# Nanobody mutations against a DUF4168 domain-containing protein

The target is a DUF4168 domain-containing protein from Bacteroidota.

Target sequence: MKKNISLLLLALICMTALQAQESMAEQQARLDSSQRVLMKDSLQMTDAQVDTVFAIRNRHWEAIAAVRANSTITVAQQQEQFEMLKQETYAAMRTALGTTLFDRYTQLISSRAQRRNNANAAAPLTGANN

Starting nanobody, numbered sequentially along the chain: QVQLVESGGGLVQAGGSLRLSCAASGLTSSFKLMGWFRQAPGKEREFVAAIASDGRTAYADSVKGRFTISRDNSKNTQYLQMNSLKPEDTAVYYCAAVLFGNSLRAEFFAYWGQGTQVTVSS

A model of the two together, with the target as the first chain:
């Protein structure tokens, strides 16, 4: 009786931890993997370039979180800081990738997002133009 | 100034369906990820679903197969189709957006709506 309860509890803890890790971490990893595939296959970025892009992204996220945690500023000031952080992030990306590759990345992501989102929203027949 | 406005919430019986909408206003075409969080009374806010700029989606395990997220970038709008609703889905649903990258963590979402109530009765 006690051993069966302990085994069931251990299984529940393992399943919960595994499911939580797979739910959150796996889905984040799928999103990151999709972006990595795009950067490597469509833009011929190296693994080092992709890693740098993710590092810049992570720093941006921490800065966003810090601005959101600042209770001493107004919403308008907060949004002004978000715009500044966006510009700083784009500048860092441009420096890391060079202007040509950065422009291709930005254009490709914009184009794929528009087409894919229209399809997901039950878009009209094929041939829809931007 | 960016604003996110949710609509489509309401009261529905278990097994029913609702479609939430979130319209973004203000000048930003750079949302990399749009998504939904929910908060039930006395519970922590939890991730529900997100859709990235490349069209990839992510869902919380509790809603997979029942909820479908989509977005229309031309209207800066995202949608959450909620089918087979259960009383456990009762919560305030918040629209949110990320400026850069694809995060599923709430603290990295820059913009948030005011929320819309969804109530699922048994």
């Amino acid at each position: 009786m006690k051993k069966n309860i302990s085994l069931l509890l251990l299984a529940l803890i393992c399943m919960t931890a595994l499911q939580a890790q797979e739910s959150m971490a796996e889905q984040q990893a799928r999103l990151d993997s999709s972006q990595r595939v795009l950067m490597k296959d469509s833009l011929q970025m190296t693994d080092a370039q992709v890693d740098t892009v993710f590092a810049i992204r992570n720093r941006h996220w921490e800065a966003i979180a810090a601005v959101r945690a600042n209770s001493t500023i107004t919403v308008a000031q907060q949004q002004e800081q978000f715009e500044m952080l966006k510009q700083e992030t784009y500048a860092a990306m441009r420096t890391a990738l060079g202007t040509t590759l950065f422009d291709r990345y930005t254009q490709l992501i914009s184009s794929r997002a528009q087409r894919r989102n229209n399809a997901n929203a039950a878009a009209p027949l094929t041939g829809a133009n931007n | 100034q960016v604003q996110l406005v949710e609509s489509g919430g309401g009261l529905v019986q278990a097994g029913g369906s609702l479609r939430l909408s979130c319209a973004a206003s203000g000048l930003t075409s750079s949302f990399k990820l749009m998504g939904w969080f929910r908060q039930a009374p006395g519970k922590e806010r939890e991730f529900v679903a997100a859709i990235a700029s490349d069209g990839r989606t992510a869902y919380a395990d509790s809603v997979k197969g029942r909820f479908t997220i989509s977005r229309d970038n031309s209207k800066n709008t995202q949608y959450l189709q909620m089918n087979s609703l259960k009383p456990e889905d009762t919560a305030v649903y918040y629209c949110a957006a990320v400026l850069f990258g694809n995060s599923l963590r709430a603290e990295f979402f820059a913009y948030w709506g005011q929320g819309t109530q969804v109530t699922v009765s048994s």

All structures and binding effects here are model predictions, and experiments might show something different.

## CDR3 beside the target's W61

Step 1 is V98→Q in the binder's CDR3, where the valine only grazes the target's W61. Introducing it raises the predicted affinity, and the variant becomes the template for further mutations. Q98 hydrogen-bonds to W61, which valine's side chain cannot do, and this may explain the gain. The binder's F100 also gains packing on the target's K86 but loses its R57 packing and backbone bond to W61, while the binder's Y111 stops packing on Q79.

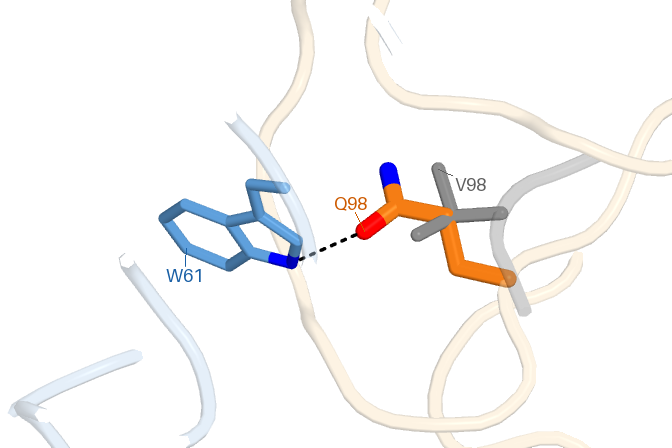
V98→Q beside the target's W61, with the old side chain gray, the new one orange and target residues blue. Here and below, any dashes link polar atoms that lie close in one sampled model; only those that persist from model to model count as bonds in the text.

Step 2 concerns F108→H, at a CDR3 residue that packs on the target's W61 and A65. It is predicted to help binding and joins Q98 in the template. H108 keeps only the W61 contact. A smaller, more polar ring may suit this spot, although the contacts alone do not explain the improvement.

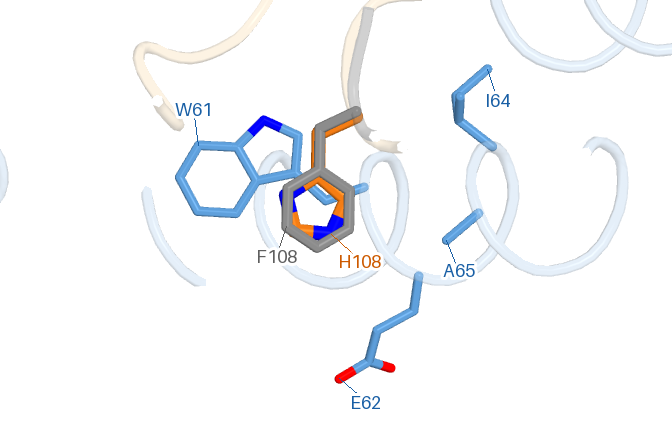
F108→H with the target's W61, E62, I64 and A65.

## CDR2 and CDR3 along the target's helices

Step 3, S53→I, replaces a CDR2 serine in faint contact with the target's Q35 and I109. Placed in the template, it leaves predicted binding about where it was and is not kept. Isoleucine merely brushes Q35 and Q114, so its added hydrophobic surface apparently finds little to pack against.

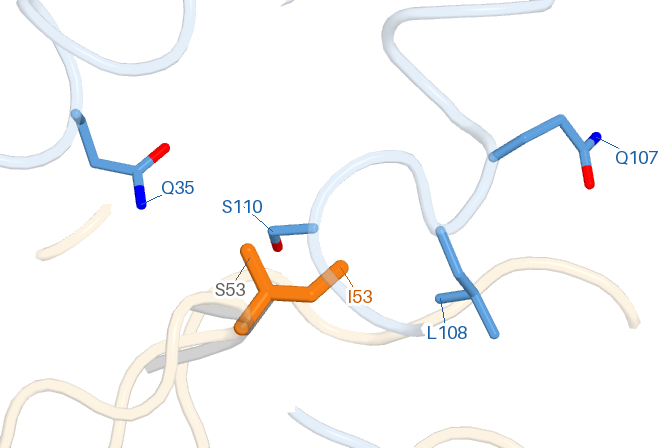
S53→I with the target's Q35, Q107, L108 and S110.

Step 4 is Y111→W, at a CDR3 tyrosine that lightly touches the target's K86. Introducing it keeps the modelled affinity roughly level, so tyrosine stays. Tryptophan only skims the target's Q79 and K86, and the binder's T57 gains a backbone hydrogen bond to R30. The larger ring seems to fit without adding useful packing.

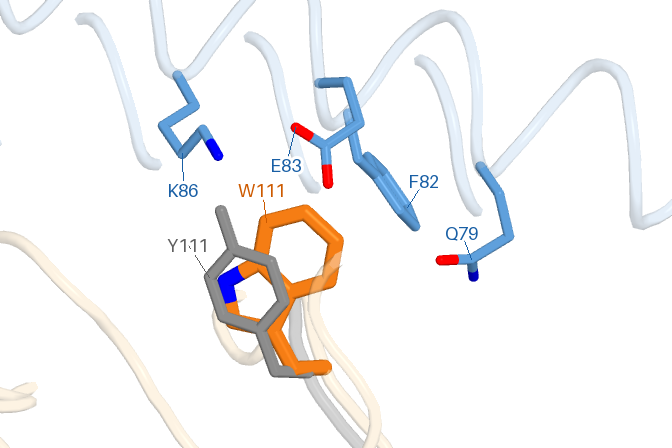
Y111→W with the target's Q79, F82, E83 and K86.

Step 5 turns to F100→L, in a CDR3 residue that packs on the target's H60, K86, T89, Y90 and M93. It makes little difference to predicted binding, and the template is unchanged. Leucine holds H60, T89 and Y90 while giving up K86 and M93. This suggests that the pocket accepts a sizable hydrophobic group without requiring an aromatic ring.

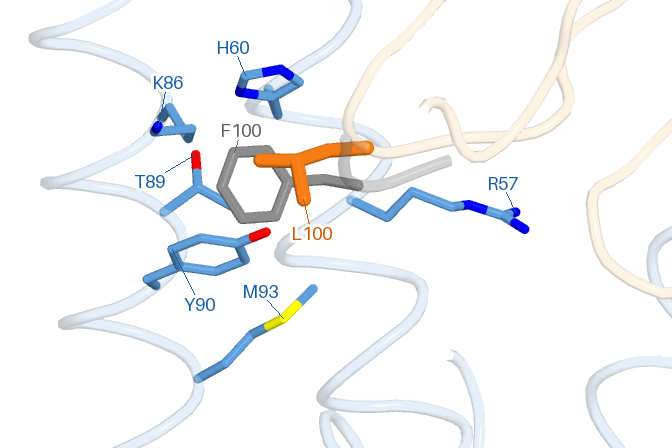
F100→L with the target's R57, H60, K86, T89, Y90 and M93.

In step 6, S103→K replaces a CDR3 serine resting against the target's W61. In the template it leaves computed binding essentially unmoved and is set aside. Lysine also packs on W61, and backbone hydrogen bonds appear from the binder's R71 to the target's N117 and from F100 to the target's R57. The lysine finds no charged partner, which may be why it adds nothing overall.

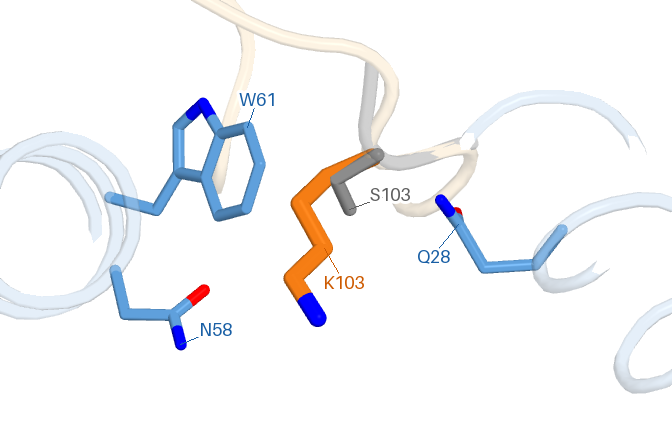
S103→K with the target's Q28, N58 and W61.

## The base and middle of CDR3

Step 7 is F109→S, at a residue that meets the target through a backbone hydrogen bond to R68. Introducing it sharply lowers the predicted affinity, and F109 is retained. No reliable binding arrangement emerges. Serine could make the same backbone bond, so the contacts do not explain the loss; the ring may instead support the shape of CDR3.

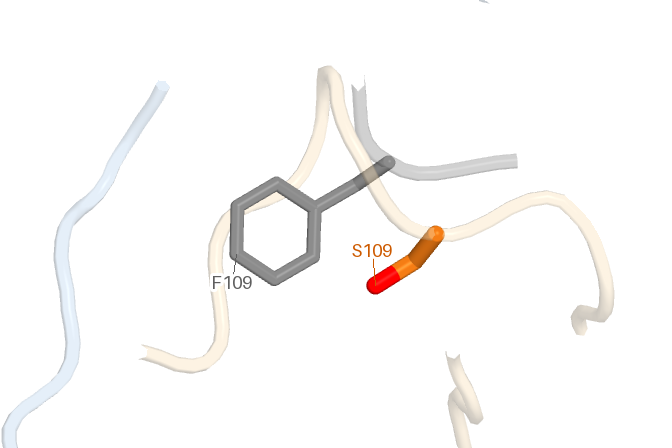
F109→S, with no target residue near enough to be drawn.

Step 8 concerns L104→S. The binder's leucine packs on the target's Q27, Q28 and L31 and makes a backbone hydrogen bond to Q28. The mutation is predicted to hurt binding badly and is dropped. Serine barely reaches Q28, and the binder shifts. Its CDR2 loses contacts with the target's S34 and Q27, while its Q1, V2 and Y111 gain contacts around A76 and Q79. A long nonpolar side chain probably anchors the loop on this helix.

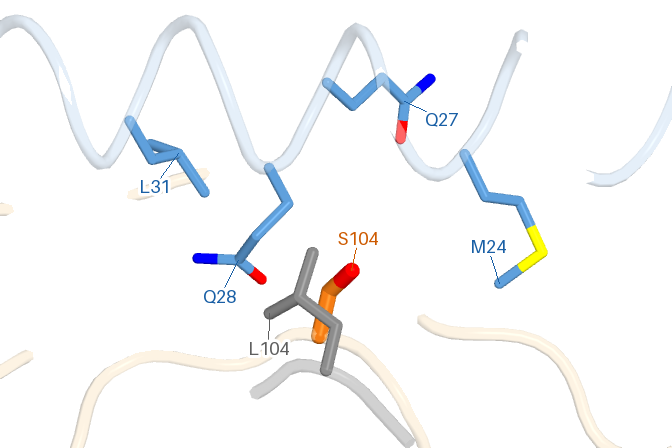
L104→S with the target's M24, Q27, Q28 and L31.

Step 9, F109→K, returns to the binder residue whose backbone bonds to the target's R68. Placed in the template, it shifts predicted binding strongly for the worse and is discarded. The complex again cannot be modelled with confidence. Since both a small polar residue and a long charged one fare poorly, the position likely depends on phenylalanine's hydrophobic bulk or shape.

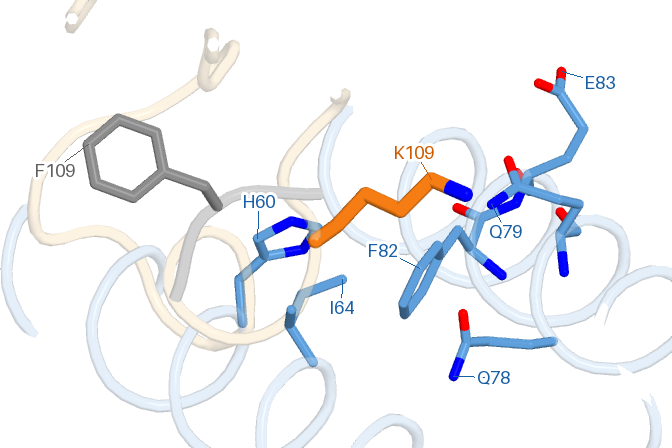
The F109→K variant laid onto the template's pose, with the target's H60, I64, Q78, Q79, F82 and E83.

Step 10 is Y111→K, at the binder tyrosine lying just within reach of the target's K86. Introducing it greatly reduces the expected affinity, so it is not adopted. The binder has no dependable placement. Tryptophan is tolerated here, so the cause may be the loss of an aromatic ring, a positive charge near K86, or both.

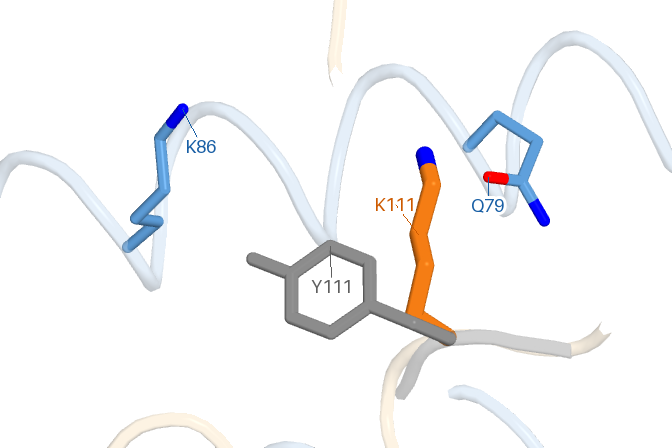
The Y111→K variant laid onto the template's pose, with the target's Q79 and K86.

Step 11 examines G101→W, at a CDR3 glycine in marginal contact with the target's R57 and W61. It is predicted to harm binding severely, and glycine stays. Tryptophan packs on the target's R57, H60, W61, T89 and M93, yet the binder moves and its L104 stops packing on Q28. The new ring may crowd the pocket used by F100, or the loop may need glycine's backbone freedom.

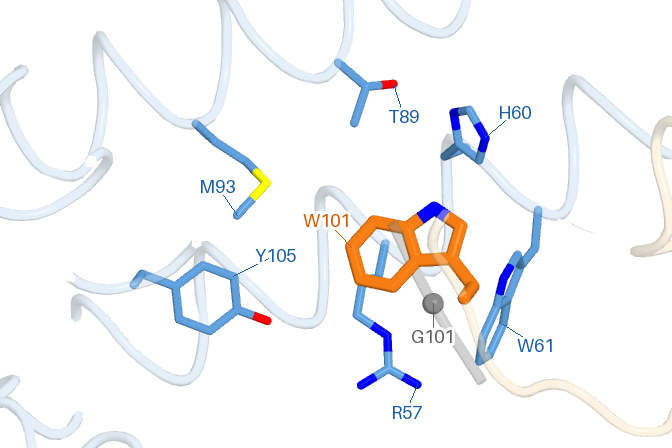
G101→W with the target's R57, H60, W61, T89, M93 and Y105.

In step 12, H108→G removes the binder side chain that packs on the target's W61. In the template it moves computed binding far in the unfavorable direction and is rejected. Glycine makes no lasting target contact, and the binder is displaced. Histidine and phenylalanine both reach W61, so a ring there plausibly steadies the interface, whereas glycine may also loosen the loop.

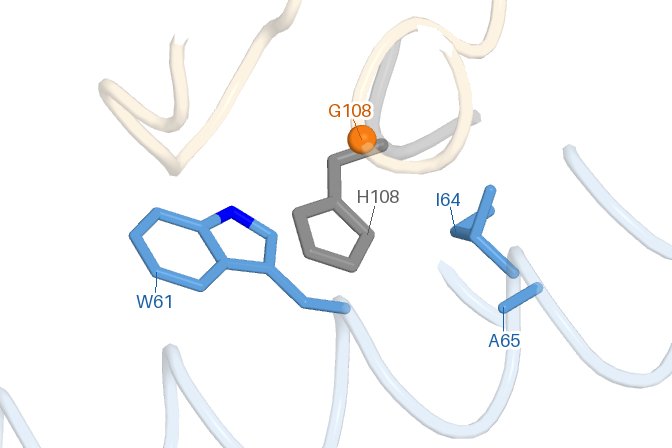
H108→G with the target's W61, I64 and A65.

## The target's N-terminal helix and the CDR2 turn

Step 13 is L104→M, at the binder leucine that lies on the target's Q27, Q28 and L31 with a backbone bond to Q28. Introducing it keeps the predicted affinity about the same, and leucine remains. Methionine preserves these contacts and also reaches the target's M24. Together with the serine result, this suggests that nonpolar bulk matters more than its exact shape.

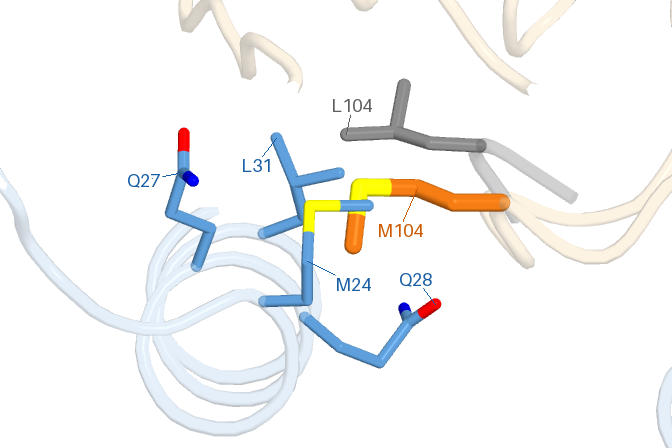
L104→M with the target's M24, Q27, Q28 and L31.

Step 14 concerns N102→F in CDR3. The asparagine packs on the target's L31, hydrogen-bonds to D32, R57 and the L31 backbone, and bonds through its own backbone to Q28. The mutation is predicted to help binding and enters the template. Phenylalanine keeps only the L31 packing and the Q28 bond, and the binder repositions.

New hydrogen bonds link the binder's V2 backbone to the target's Q79, S29 to K86, and S53 to the I109 backbone. The binder's D54 and R56 lose their contacts with S34, and Q98 loses its bond to W61. Covering L31 with a nonpolar ring may be worth more than the polar bonds given up, though the new placement could also account for the gain.

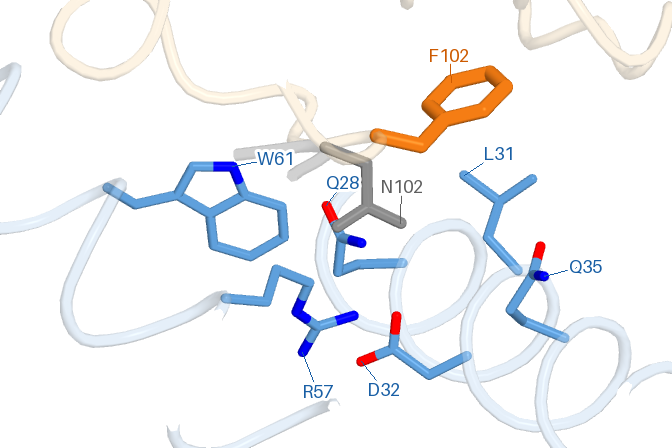
N102→F with the target's Q28, L31, D32, Q35, R57 and W61.

Step 15, G55→L, replaces a CDR2 glycine that has no persistent target contact. Placed in the template, it shifts predicted binding steeply downward and is not kept. Leucine only grazes the target's R116. The binder's R56 trades its hydrogen bond to Q35 for one to S34 and approaches the like-charged R112. The binder's S53 loses its bond to I109 and F100 its packing on Y105, although Q98 regains its bond to W61. Glycine probably allows a turn that leucine distorts.

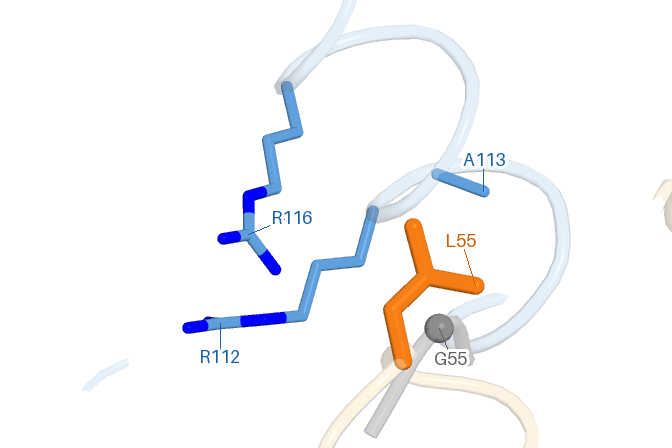
G55→L with the target's R112, A113 and R116.

## The whole interface

The best design carries V98→Q/F108→H/N102→F. It is predicted to bind far better than the starting nanobody, and its interface is modelled with confidence.

Final sequence: QVQLVESGGGLVQAGGSLRLSCAASGLTSSFKLMGWFRQAPGKEREFVAAIASDGRTAYADSVKGRFTISRDNSKNTQYLQMNSLKPEDTAVYYCAAQLFGFSLRAEHFAYWGQGTQVTVSS

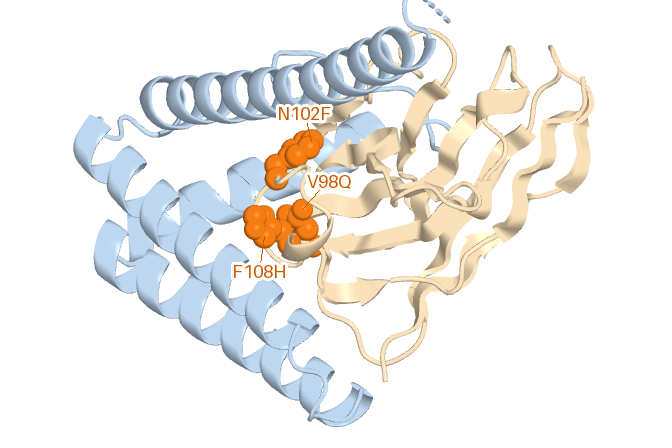
The final complex, with the target pale blue, the binder pale orange and the side chains that differ from the start as orange spheres.

The predictions favor a binder whose CDR3 lays nonpolar side chains along the target's helices. Binder position 100 takes phenylalanine or leucine in the pocket around the target's H60, T89 and Y90. Against the target's L31, they favor phenylalanine at 102 and leucine or methionine at 104. Beside W61, they prefer histidine at 108 and glutamine at 98, although the hydrogen bond from Q98 is absent in the final complex. They also favor keeping F109 and an aromatic residue at 111, which packs on the target's Q79 and F82 in the final design.

The binder changes to avoid are large side chains in place of G55 or G101, serine at 104 or 109, glycine at 108, and lysine at 109 or 111. Isoleucine at 53 and lysine at 103 are tolerated without predicted benefit. Extra contacts alone do not ensure better modelled binding to this target, and residues that scarcely touch it can matter greatly, probably by holding the loops in shape.